User: The surface I want to understand is on a 2'-5' RNA ligase family protein from Bdelloidea, where a 72-residue minibinder covers an exposed strand, its flanking loops and a neighbouring helix.

Target: MSNSITHKTALCLIPPENVWEQIQSIRSKYDKAYPRWMPHINLIYPFVPDSEFANIKIQLDSILNQRKQFEIEFNKTSFEYFKQKGNECTFHIRPKINKDVVELQQIIENFLPNYLKSTRPFEAHLTLGQTTTSRISDMLIEMKAKWKPIKFIIDRVCMISRENNPDDLFTIKNQVLLVGSEENNNNNEQLVSIEKPSLIEIRPTLTAKNYLCVIPPNEFSSRLLFLFEDTSFRPLKPFQIILAEYDGIPNESDLRLKIGSIPKFTIDFGARSICFNYSISRLFLKPTDIEPIKRLNLNNNDNLDGTLTLGELDKKDLTEVGNRFTQSWTFATNEFEVDRVYLIDSNGRFQYNFPLKSQCFS

Starting binder: SGVILSKRYYKIAKSVKRRFRKYIKRLEESGVTVSFSDLQQHIENIKNALKSLLSEEELDYLAKELYQIASE

This is the structural model for those sequences.
Amino acid sequence: MSNSITHKTALCLIPPENVWEQIQSIRSKYDKAYPRWMPHINLIYPFVPDSEFANIKIQLDSILNQRKQFEIEFNKTSFEYFKQKGNECTFHIRPKINKDVVELQQIIENFLPNYLKSTRPFEAHLTLGQTTTSRISDMLIEMKAKWKPIKFIIDRVCMISRENNPDDLFTIKNQVLLVGSEENNNNNEQLVSIEKPSLIEIRPTLTAKNYLCVIPPNEFSSRLLFLFEDTSFRPLKPFQIILAEYDGIPNESDLRLKIGSIPKFTIDFGARSICFNYSISRLFLKPTDIEPIKRLNLNNNDNLDGTLTLGELDKKDLTEVGNRFTQSWTFATNEFEVDRVYLIDSNGRFQYNFPLKSQCFS
Amino acid sequence: SGVILSKRYYKIAKSVKRRFRKYIKRLEESGVTVSFSDLQQHIENIKNALKSLLSEEELDYLAKELYQIASE
Repeated sequence: MSNSITHKTALCLIPPENVWEQIQSIRSKYDKAYPRWMPHINLIYPFVPDSEFANIKIQLDSILNQRKQFEIEFNKTSFEYFKQKGNECTFHIRPKINKDVVELQQIIENFLPNYLKSTRPFEAHLTLGQTTTSRISDMLIEMKAKWKPIKFIIDRVCMISRENNPDDLFTIKNQVLLVGSEENNNNNEQLVSIEKPSLIEIRPTLTAKNYLCVIPPNEFSSRLLFLFEDTSFRPLKPFQIILAEYDGIPNESDLRLKIGSIPKFTIDFGARSICFNYSISRLFLKPTDIEPIKRLNLNNNDNLDGTLTLGELDKKDLTEVGNRFTQSWTFATNEFEVDRVYLIDSNGRFQYNFPLKSQCFS
Repeated sequence: SGVILSKRYYKIAKSVKRRFRKYIKRLEESGVTVSFSDLQQHIENIKNALKSLLSEEELDYLAKELYQIASE
């Protein structure tokens, strides 16, 4: 990952078009951004370069696909404004009840890399326009009097980008669906799949090194991040078990077939799993049993041992980190199911994912 | 309260710490990955080898110093 941010992109919520009329009737008159932005609530802005969107989608899918959809309401009590420099105000509308939006934003921000975290508290809002300090009170009274409440379902998070010119239009390039688990049965999965557009083309580079890897689930990785906080630990993003290295892009169809024939399995790490390499200052976990991971040894690498690379650590912290890990062994298990394999480039950008075989009982 | 360390402790510990620093330096130069449990076992083996020469408190203090060396 490049660790860069840009004002050319955002992660946001976008109201469905059937509620745009009232919003756009105000924005067309008062919002300087009307020509360039659709109606939106920013969750993270500025955001990553749009070349990273496929990577971000894979990560966010893992935590958001199972979350419930929720409703937003805008009513006449939702109008607020910010004073700007000079005589200018920016006015906006906030969700009447914002608990679900705040929870969604916090989950996303906490999951994503630290350079995307804001130093300010999140305040969900949809900008309606600009006016003067002298006019704002009368305008809000008028708008509140005319406002017809709108309600809509948030069913996805959108990644939007514009080209290099600041006047260029933002367009949706990728999105992450909220499917929900509570009412999910076989029919809900089918419905979600029929509206599945991807605006981001994944174009693997033919000359870059790429790595086939296992990536632990967010809960596993987050426990380690918390365990090593306030140390010199610098996490690799993501943590990964390297299975193979390729010069360029391997045959996707061949990998999908081979990996799809391998049953899912669990990989376990014990209190004795934590390892360090002094020469490169790297921290690792070795699995308690390497036999399950050998099923993924597609390139016959005799050195494949299932080592999970965590990141860098200054050796001055080795004893403390080692003790923290060893002592935490008595908590919940340090294992996870391997249900898919990822292809990533040398910058950690996701190219493909390959599901392992689902187990069915006859 | 602090640990009371004998004159015998200081003589033995000086030699043990020097050899342990060489061990850590060899790990660094060789580029091998070492498990923290192997480091712990190595220190425990050193303690066991000195069990007849040093008190339990002295052995625990020596182990503490060896862990500090592993993190220097």

How does the binder sit there?

Reply: All structures and outcomes here are computed rather than measured, so real binding may differ. The binder's first helix rests against target Y278. The following loop and the start of the second helix run along the target strand from I274 to N277, pairing backbone to backbone. The end of the third helix meets the target helix around K315 to T319. Each trial is compared with the parent, the best design up to that point.

User: What happens with T33Q and S37G together?

Reply: Binder T33, in the loop, lies against target C275 and hydrogen bonds to N277, while S37, in the second helix, touches target R272. Predicted binding is weaker. Q33 trades the threonine's contacts for target F284, and G37 reaches R272 only through a backbone hydrogen bond. Losing the N277 bond may matter, but either swap could be responsible.

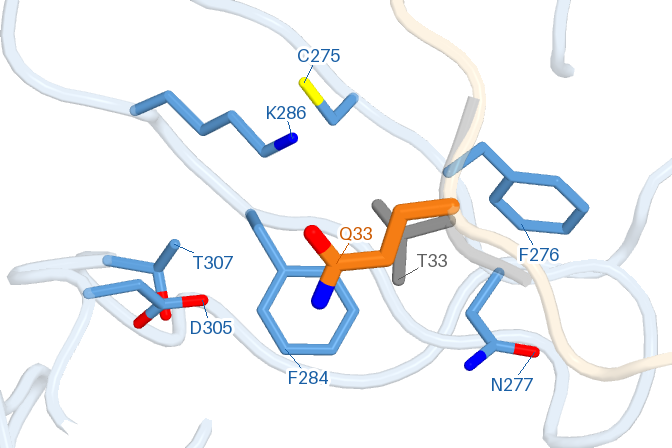
T33Q near target C275, N277 and F284, with the old side chain gray, the new one orange and target residues blue. The close-ups each come from a single predicted structure, whose polar contacts are dashed; the text follows the consensus of the predictions, so the two can differ.

User: And L27M with F36Q?

Reply: L27, in the binder's first helix, leans on target Y278. F36, in the second, makes a backbone hydrogen bond with target I274 and lays its ring over T319, G322 and N323. The pair brings a large predicted loss, and the binder can no longer be placed reliably. A glycine such as G322 leaves room on a helix for a flat ring, which polar glutamine probably replaces poorly, though M27 may contribute too.

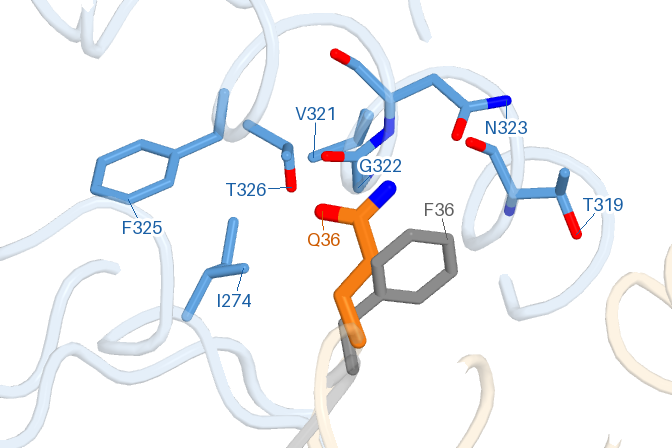
F36Q, with the variant laid onto the parent's pose, near target I274, T319, G322 and N323.

User: How about T33E with S52P?

Reply: T33 contacts target C275 and N277, whereas S52, in the binder's second helix, has no lasting contact with the target. This variant is inferior by the score. E33 touches target F284 and forms a salt bridge with K286, but gives up the N277 bond. The charge pair may not repay that loss, and proline could separately disturb the helix.

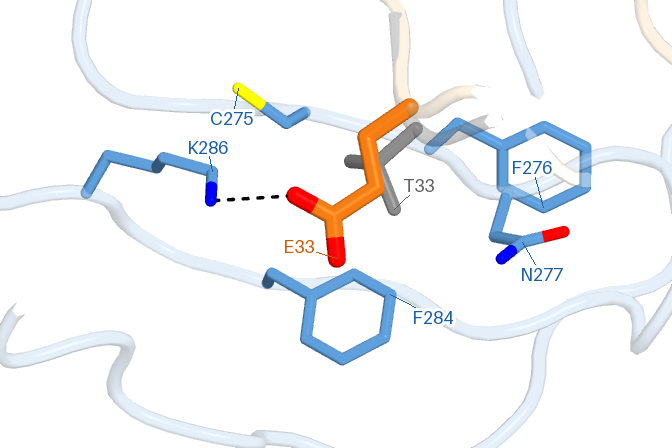
T33E beside target C275, N277, F284 and K286.

User: What do T33I and E72L do?

Reply: T33 offers target N277 a hydrogen bond, and the binder's terminal E72 bonds through its backbone to target K315. Predicted binding is much weaker. L72 keeps that backbone bond, and I33 sits against C275, N277 and F284 without hydrogen bonding. Isoleucine is branched like threonine but lacks its hydroxyl, which suggests that the hydroxyl matters. Removing a negative charge near the target's lysines could also cost something.

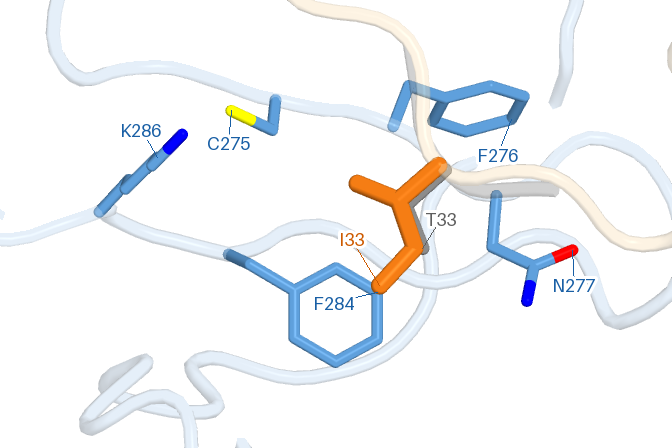
T33I among target C275, N277 and F284.

User: What about I24Q alone?

Reply: I24 is one of the first-helix residues gathered around target Y278, along with L27 and E28. The swap is predicted to be strongly deleterious. No dependable pose emerges, so there are no new contacts to read. The tyrosine ring probably needs a nonpolar neighbour here, which glutamine's amide does not supply.

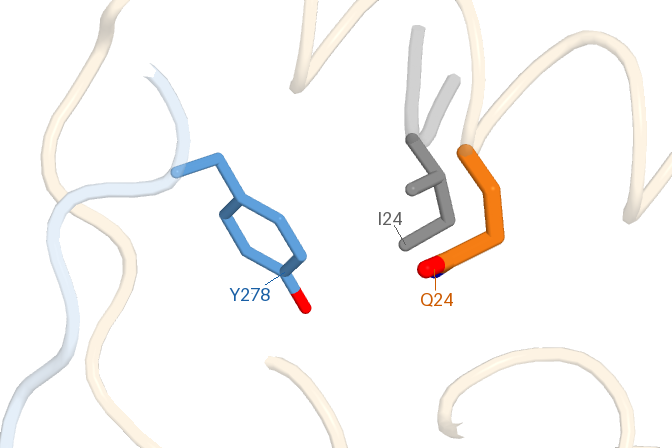
I24Q next to target Y278.

User: And L27A by itself?

Reply: Binder L27 presses on that same target tyrosine. Alanine is predicted to diminish binding sharply, and the binder's placement again becomes uncertain. Since alanine is nonpolar and suits helices, the likely problem is reach: a methyl group cannot cover the ring as leucine does.

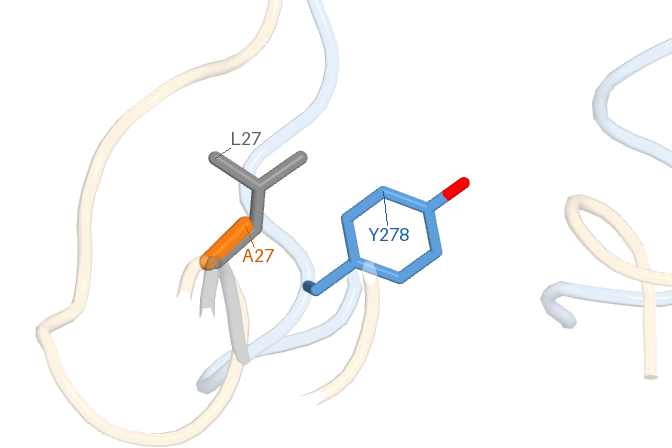
L27A next to target Y278.

User: Suppose L27Q comes with F36Y.

Reply: In the parent, L27 meets target Y278 and F36 covers the target helix around G322. The result is a predicted loss. Q27 only grazes Y278. Y36 retains the phenylalanine's contacts, adds packing against target I274 and L318, and hydrogen bonds to N323. The ring seems to be accommodated, so poorer cover of Y278 is the likelier cause, although the trial does not separate the swaps.

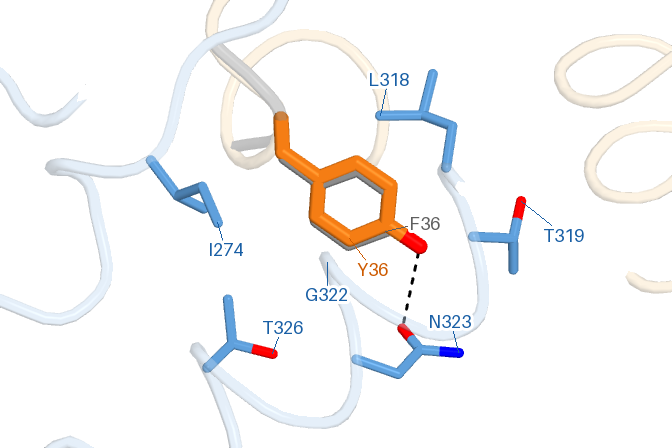
F36Y among target I274, L318, G322 and N323.

User: What comes of I24W with S71I?

Reply: I24 touches target Y278. S71, in the binder's third helix, nestles against target K316 and hydrogen bonds with K315, K316 and T319. The variant is far inferior by the score and has no trustworthy pose. Tryptophan may be too bulky beside the tyrosine, and isoleucine cannot make the bonds of serine's hydroxyl. Either might be enough.

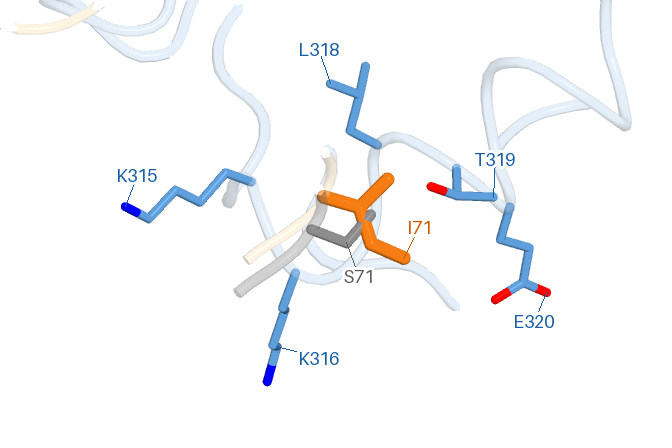
S71I, with the variant laid onto the parent's pose, near target K315, K316 and T319.

User: And S37P with Y67L?

Reply: S37 touches target R272, while Y67, in the binder's third helix, rests on target T319 and bonds to it through the backbone. These swaps are predicted to diminish binding. The binder shifts, with P37 still against R272 and L67 scarcely reaching T319. Losing the broad aromatic surface, or stiffening the backbone with proline, may account for it.

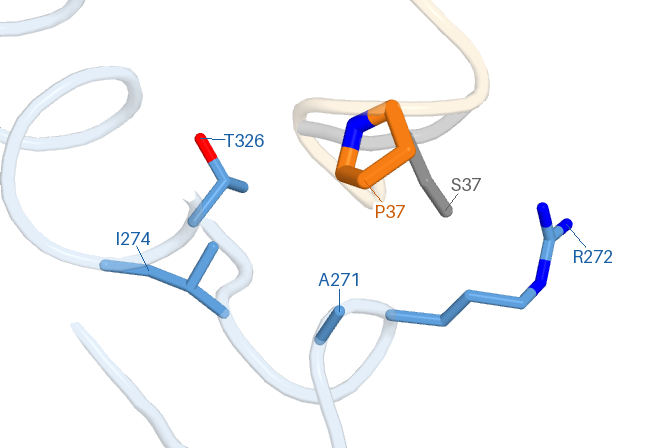
S37P near target R272 and I274.

User: What does S35R do?

Reply: S35, in the binder's loop, only brushes target R272, I274 and C275. Predicted binding is much stronger, and this design becomes the parent. The pose shifts, and R35 lies along C275 and hydrogen bonds to the backbone of R272. The gain belongs to this swap, though it could arise from the longer side chain's contacts or from the way the whole binder settles.

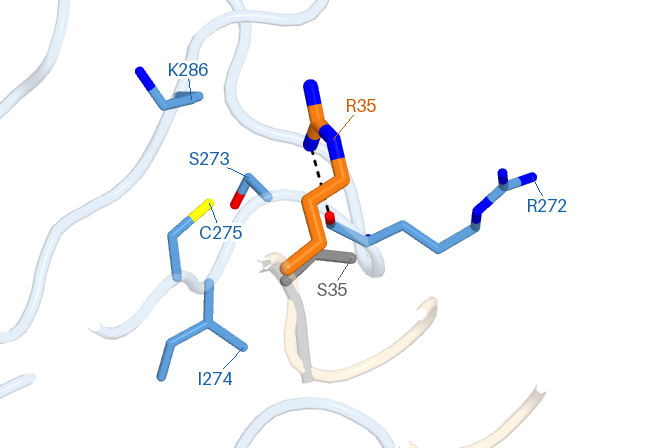
S35R, with the old binder laid onto the new pose, near target R272, I274 and C275.

User: On that parent, what about T33E with E44S?

Reply: T33 now touches target C275, F284 and K286 and still hydrogen bonds to N277. E44, in the binder's second helix, makes no consistent contact. The combination is predicted to be deleterious. The binder moves, and E33 again has F284 and a salt bridge to K286, but no N277 bond. Every replacement of T33 so far drops that bond and fares worse, which is suggestive, although each comes with a second swap.

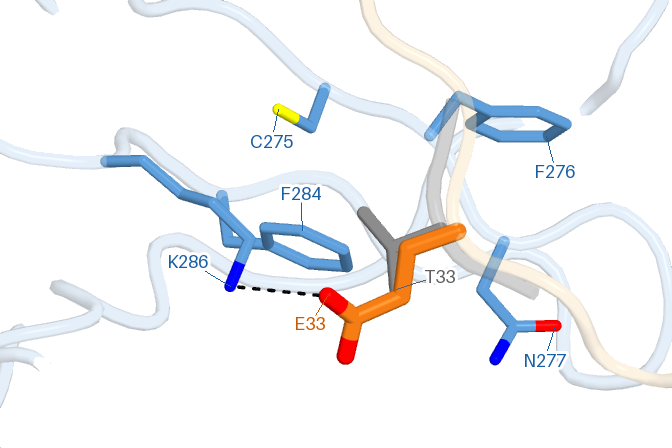
T33E beside target N277, F284 and K286.

User: How do G2S and A70I fare?

Reply: G2, near the binder's amino terminus, has no regular target contact. A70, in the third helix, makes a backbone hydrogen bond to target Y278. The pair is predicted to boost binding, so both swaps are carried forward with R35.

I70 keeps the bond and reaches target L318, while S2 remains unengaged. Elsewhere, binder S37 gains a hydrogen bond and D38 a salt bridge to target R272, and binder V34 loses touch with Y278. Added nonpolar packing against L318 is a plausible cause, but neither swap is tested alone.

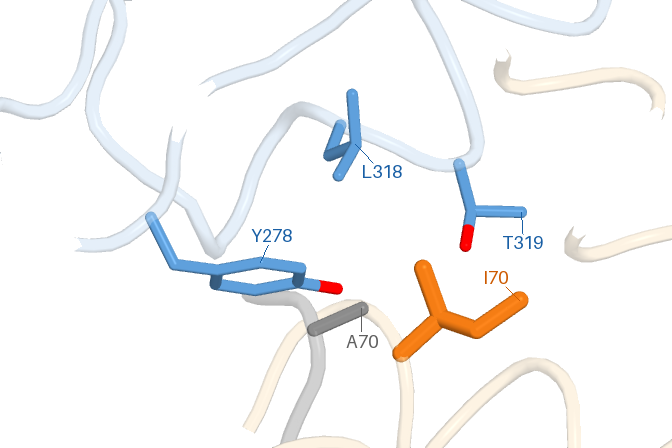
A70I near target Y278, L318 and T319.

User: What about S30Y with S71Q?

Reply: S30, in the binder's first helix, has no stable partner on the target. S71 touches target K316 and hydrogen bonds to T319 and to the backbones of K315 and T319. There is a large predicted loss. Y30 finds no partner either, and Q71 keeps the K316 and T319 contacts but loses the K315 bond. As with S71I, a larger residue may fit badly where the target helix begins, though an effect of Y30 cannot be excluded.

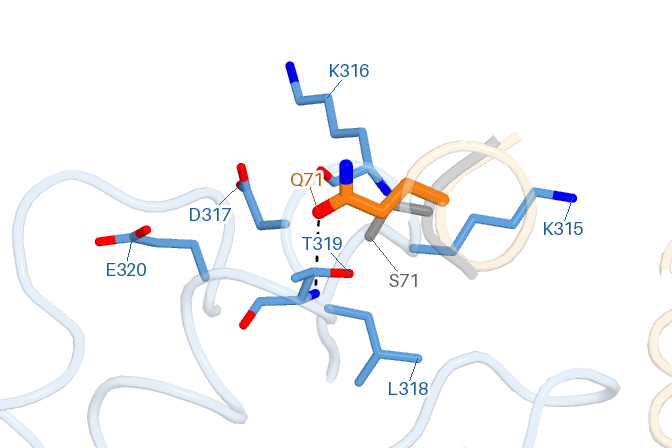
S71Q near target K315, K316 and T319.

User: And D38W with Y67Q?

Reply: D38, in the binder's second helix, forms the salt bridge with target R272, and Y67 lies over target T319. Predicted binding is far weaker. W38 merely skims target N55, and both the salt bridge and the bond from binder S37 to R272 disappear. Q67 keeps its backbone bond to T319 but not the packing. Two parts of the interface loosen at once, and both may contribute.

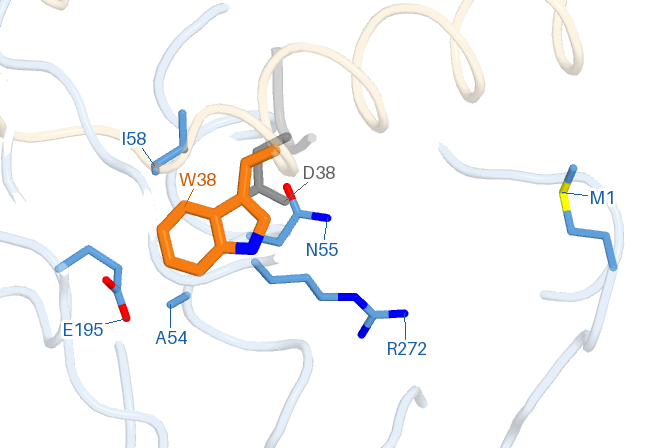
D38W with target N55 and R272.

User: What happens with Y23R and F36I?

Reply: Y23, in the binder's first helix, has no persistent target contact. F36 now covers target L318, T319, G322 and N323. The variant is inferior to the parent by the score. R23 stays uninvolved. I36 keeps the backbone bond to target I274 and touches I274, F276, L318 and G322, but leaves T319 and N323, while binder Q40 picks up a hydrogen bond to N323. A branched side chain probably covers this helix less well than a ring, although R23 could affect the binder's own fold.

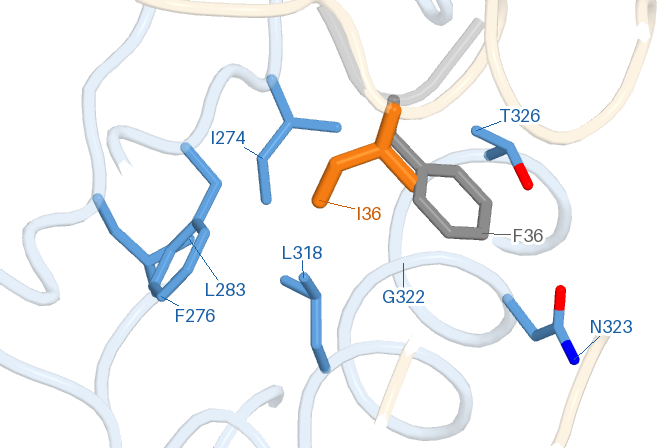
F36I among target I274, F276, L318 and G322.

User: What does R35I do alone?

Reply: Binder R35 rests on target C275 and K286 and bonds to the backbone of R272, close to that residue's own positive charge. The swap is predicted to be neutral, and the parent keeps R35. I35 makes only glancing contact with R272, I274 and C275. Meanwhile, binder V34 regains target Y278, F36 settles against I274, and Q40 bonds to N323. Those additions, with relief of charge repulsion, may offset what is lost. Arginine's particular contacts thus appear dispensable in this parent.

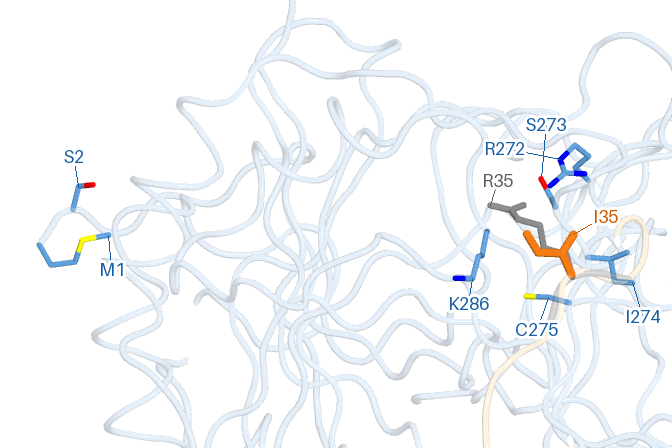
R35I near target R272, I274, C275 and K286.

User: And S37I?

Reply: Binder S37 both touches target R272 and hydrogen bonds to it. Isoleucine is predicted to diminish binding greatly. I37 still touches R272, but the hydrogen bond is gone, as are the D38 salt bridge and the contacts of binder R35 with the R272 backbone and K286. The small hydroxyl side chain probably helps hold R272 where several binder residues can reach it.

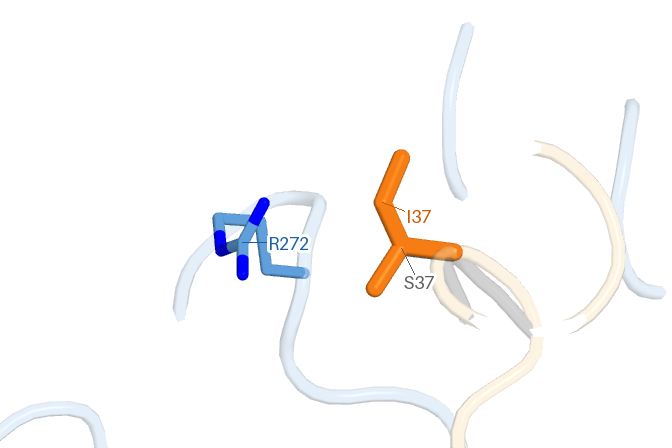
S37I beside target R272.

User: Which design is best overall?

Reply: It is the one carrying G2S, S35R and A70I. Its predicted binding is much stronger than that of the starting design, and its interface is modelled with confidence.

Final binder: SSVILSKRYYKIAKSVKRRFRKYIKRLEESGVTVRFSDLQQHIENIKNALKSLLSEEELDYLAKELYQIISE

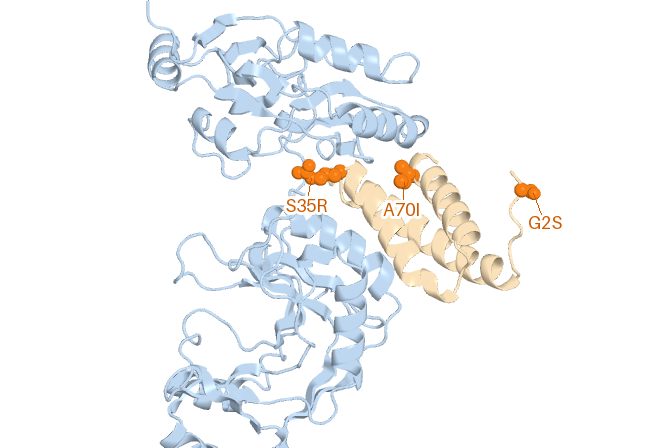
The whole final complex, with the target pale blue, the binder pale orange and the side chains changed by G2S, S35R and A70I as orange spheres.

User: What does this target want from a binder?

Reply: The predictions favor medium-sized nonpolar side chains at binder positions 24 and 27, covering target Y278. Along the target strand, they favor backbone pairing from binder V34 and F36, with threonine at 33 bonding to target N277. Position 35 does better with arginine than serine, though isoleucine serves about as well as arginine. Target R272 appears to prefer a small polar residue at binder 37 and an acidic one at 38.

Against the target helix, the favored set is an aromatic ring at binder 36 and 67, isoleucine at 70 to reach target L318, and serine at 71 to bond with target K315 and T319. These preferences, like those at 33 and 38, rest on paired swaps and are less certain.

The clearest things to avoid are making position 24 polar, shortening 27 and putting a bulky nonpolar residue at 37. The predictions also caution against enlarging 71, or trading the hydrogen bond at 33 for a salt bridge or extra packing.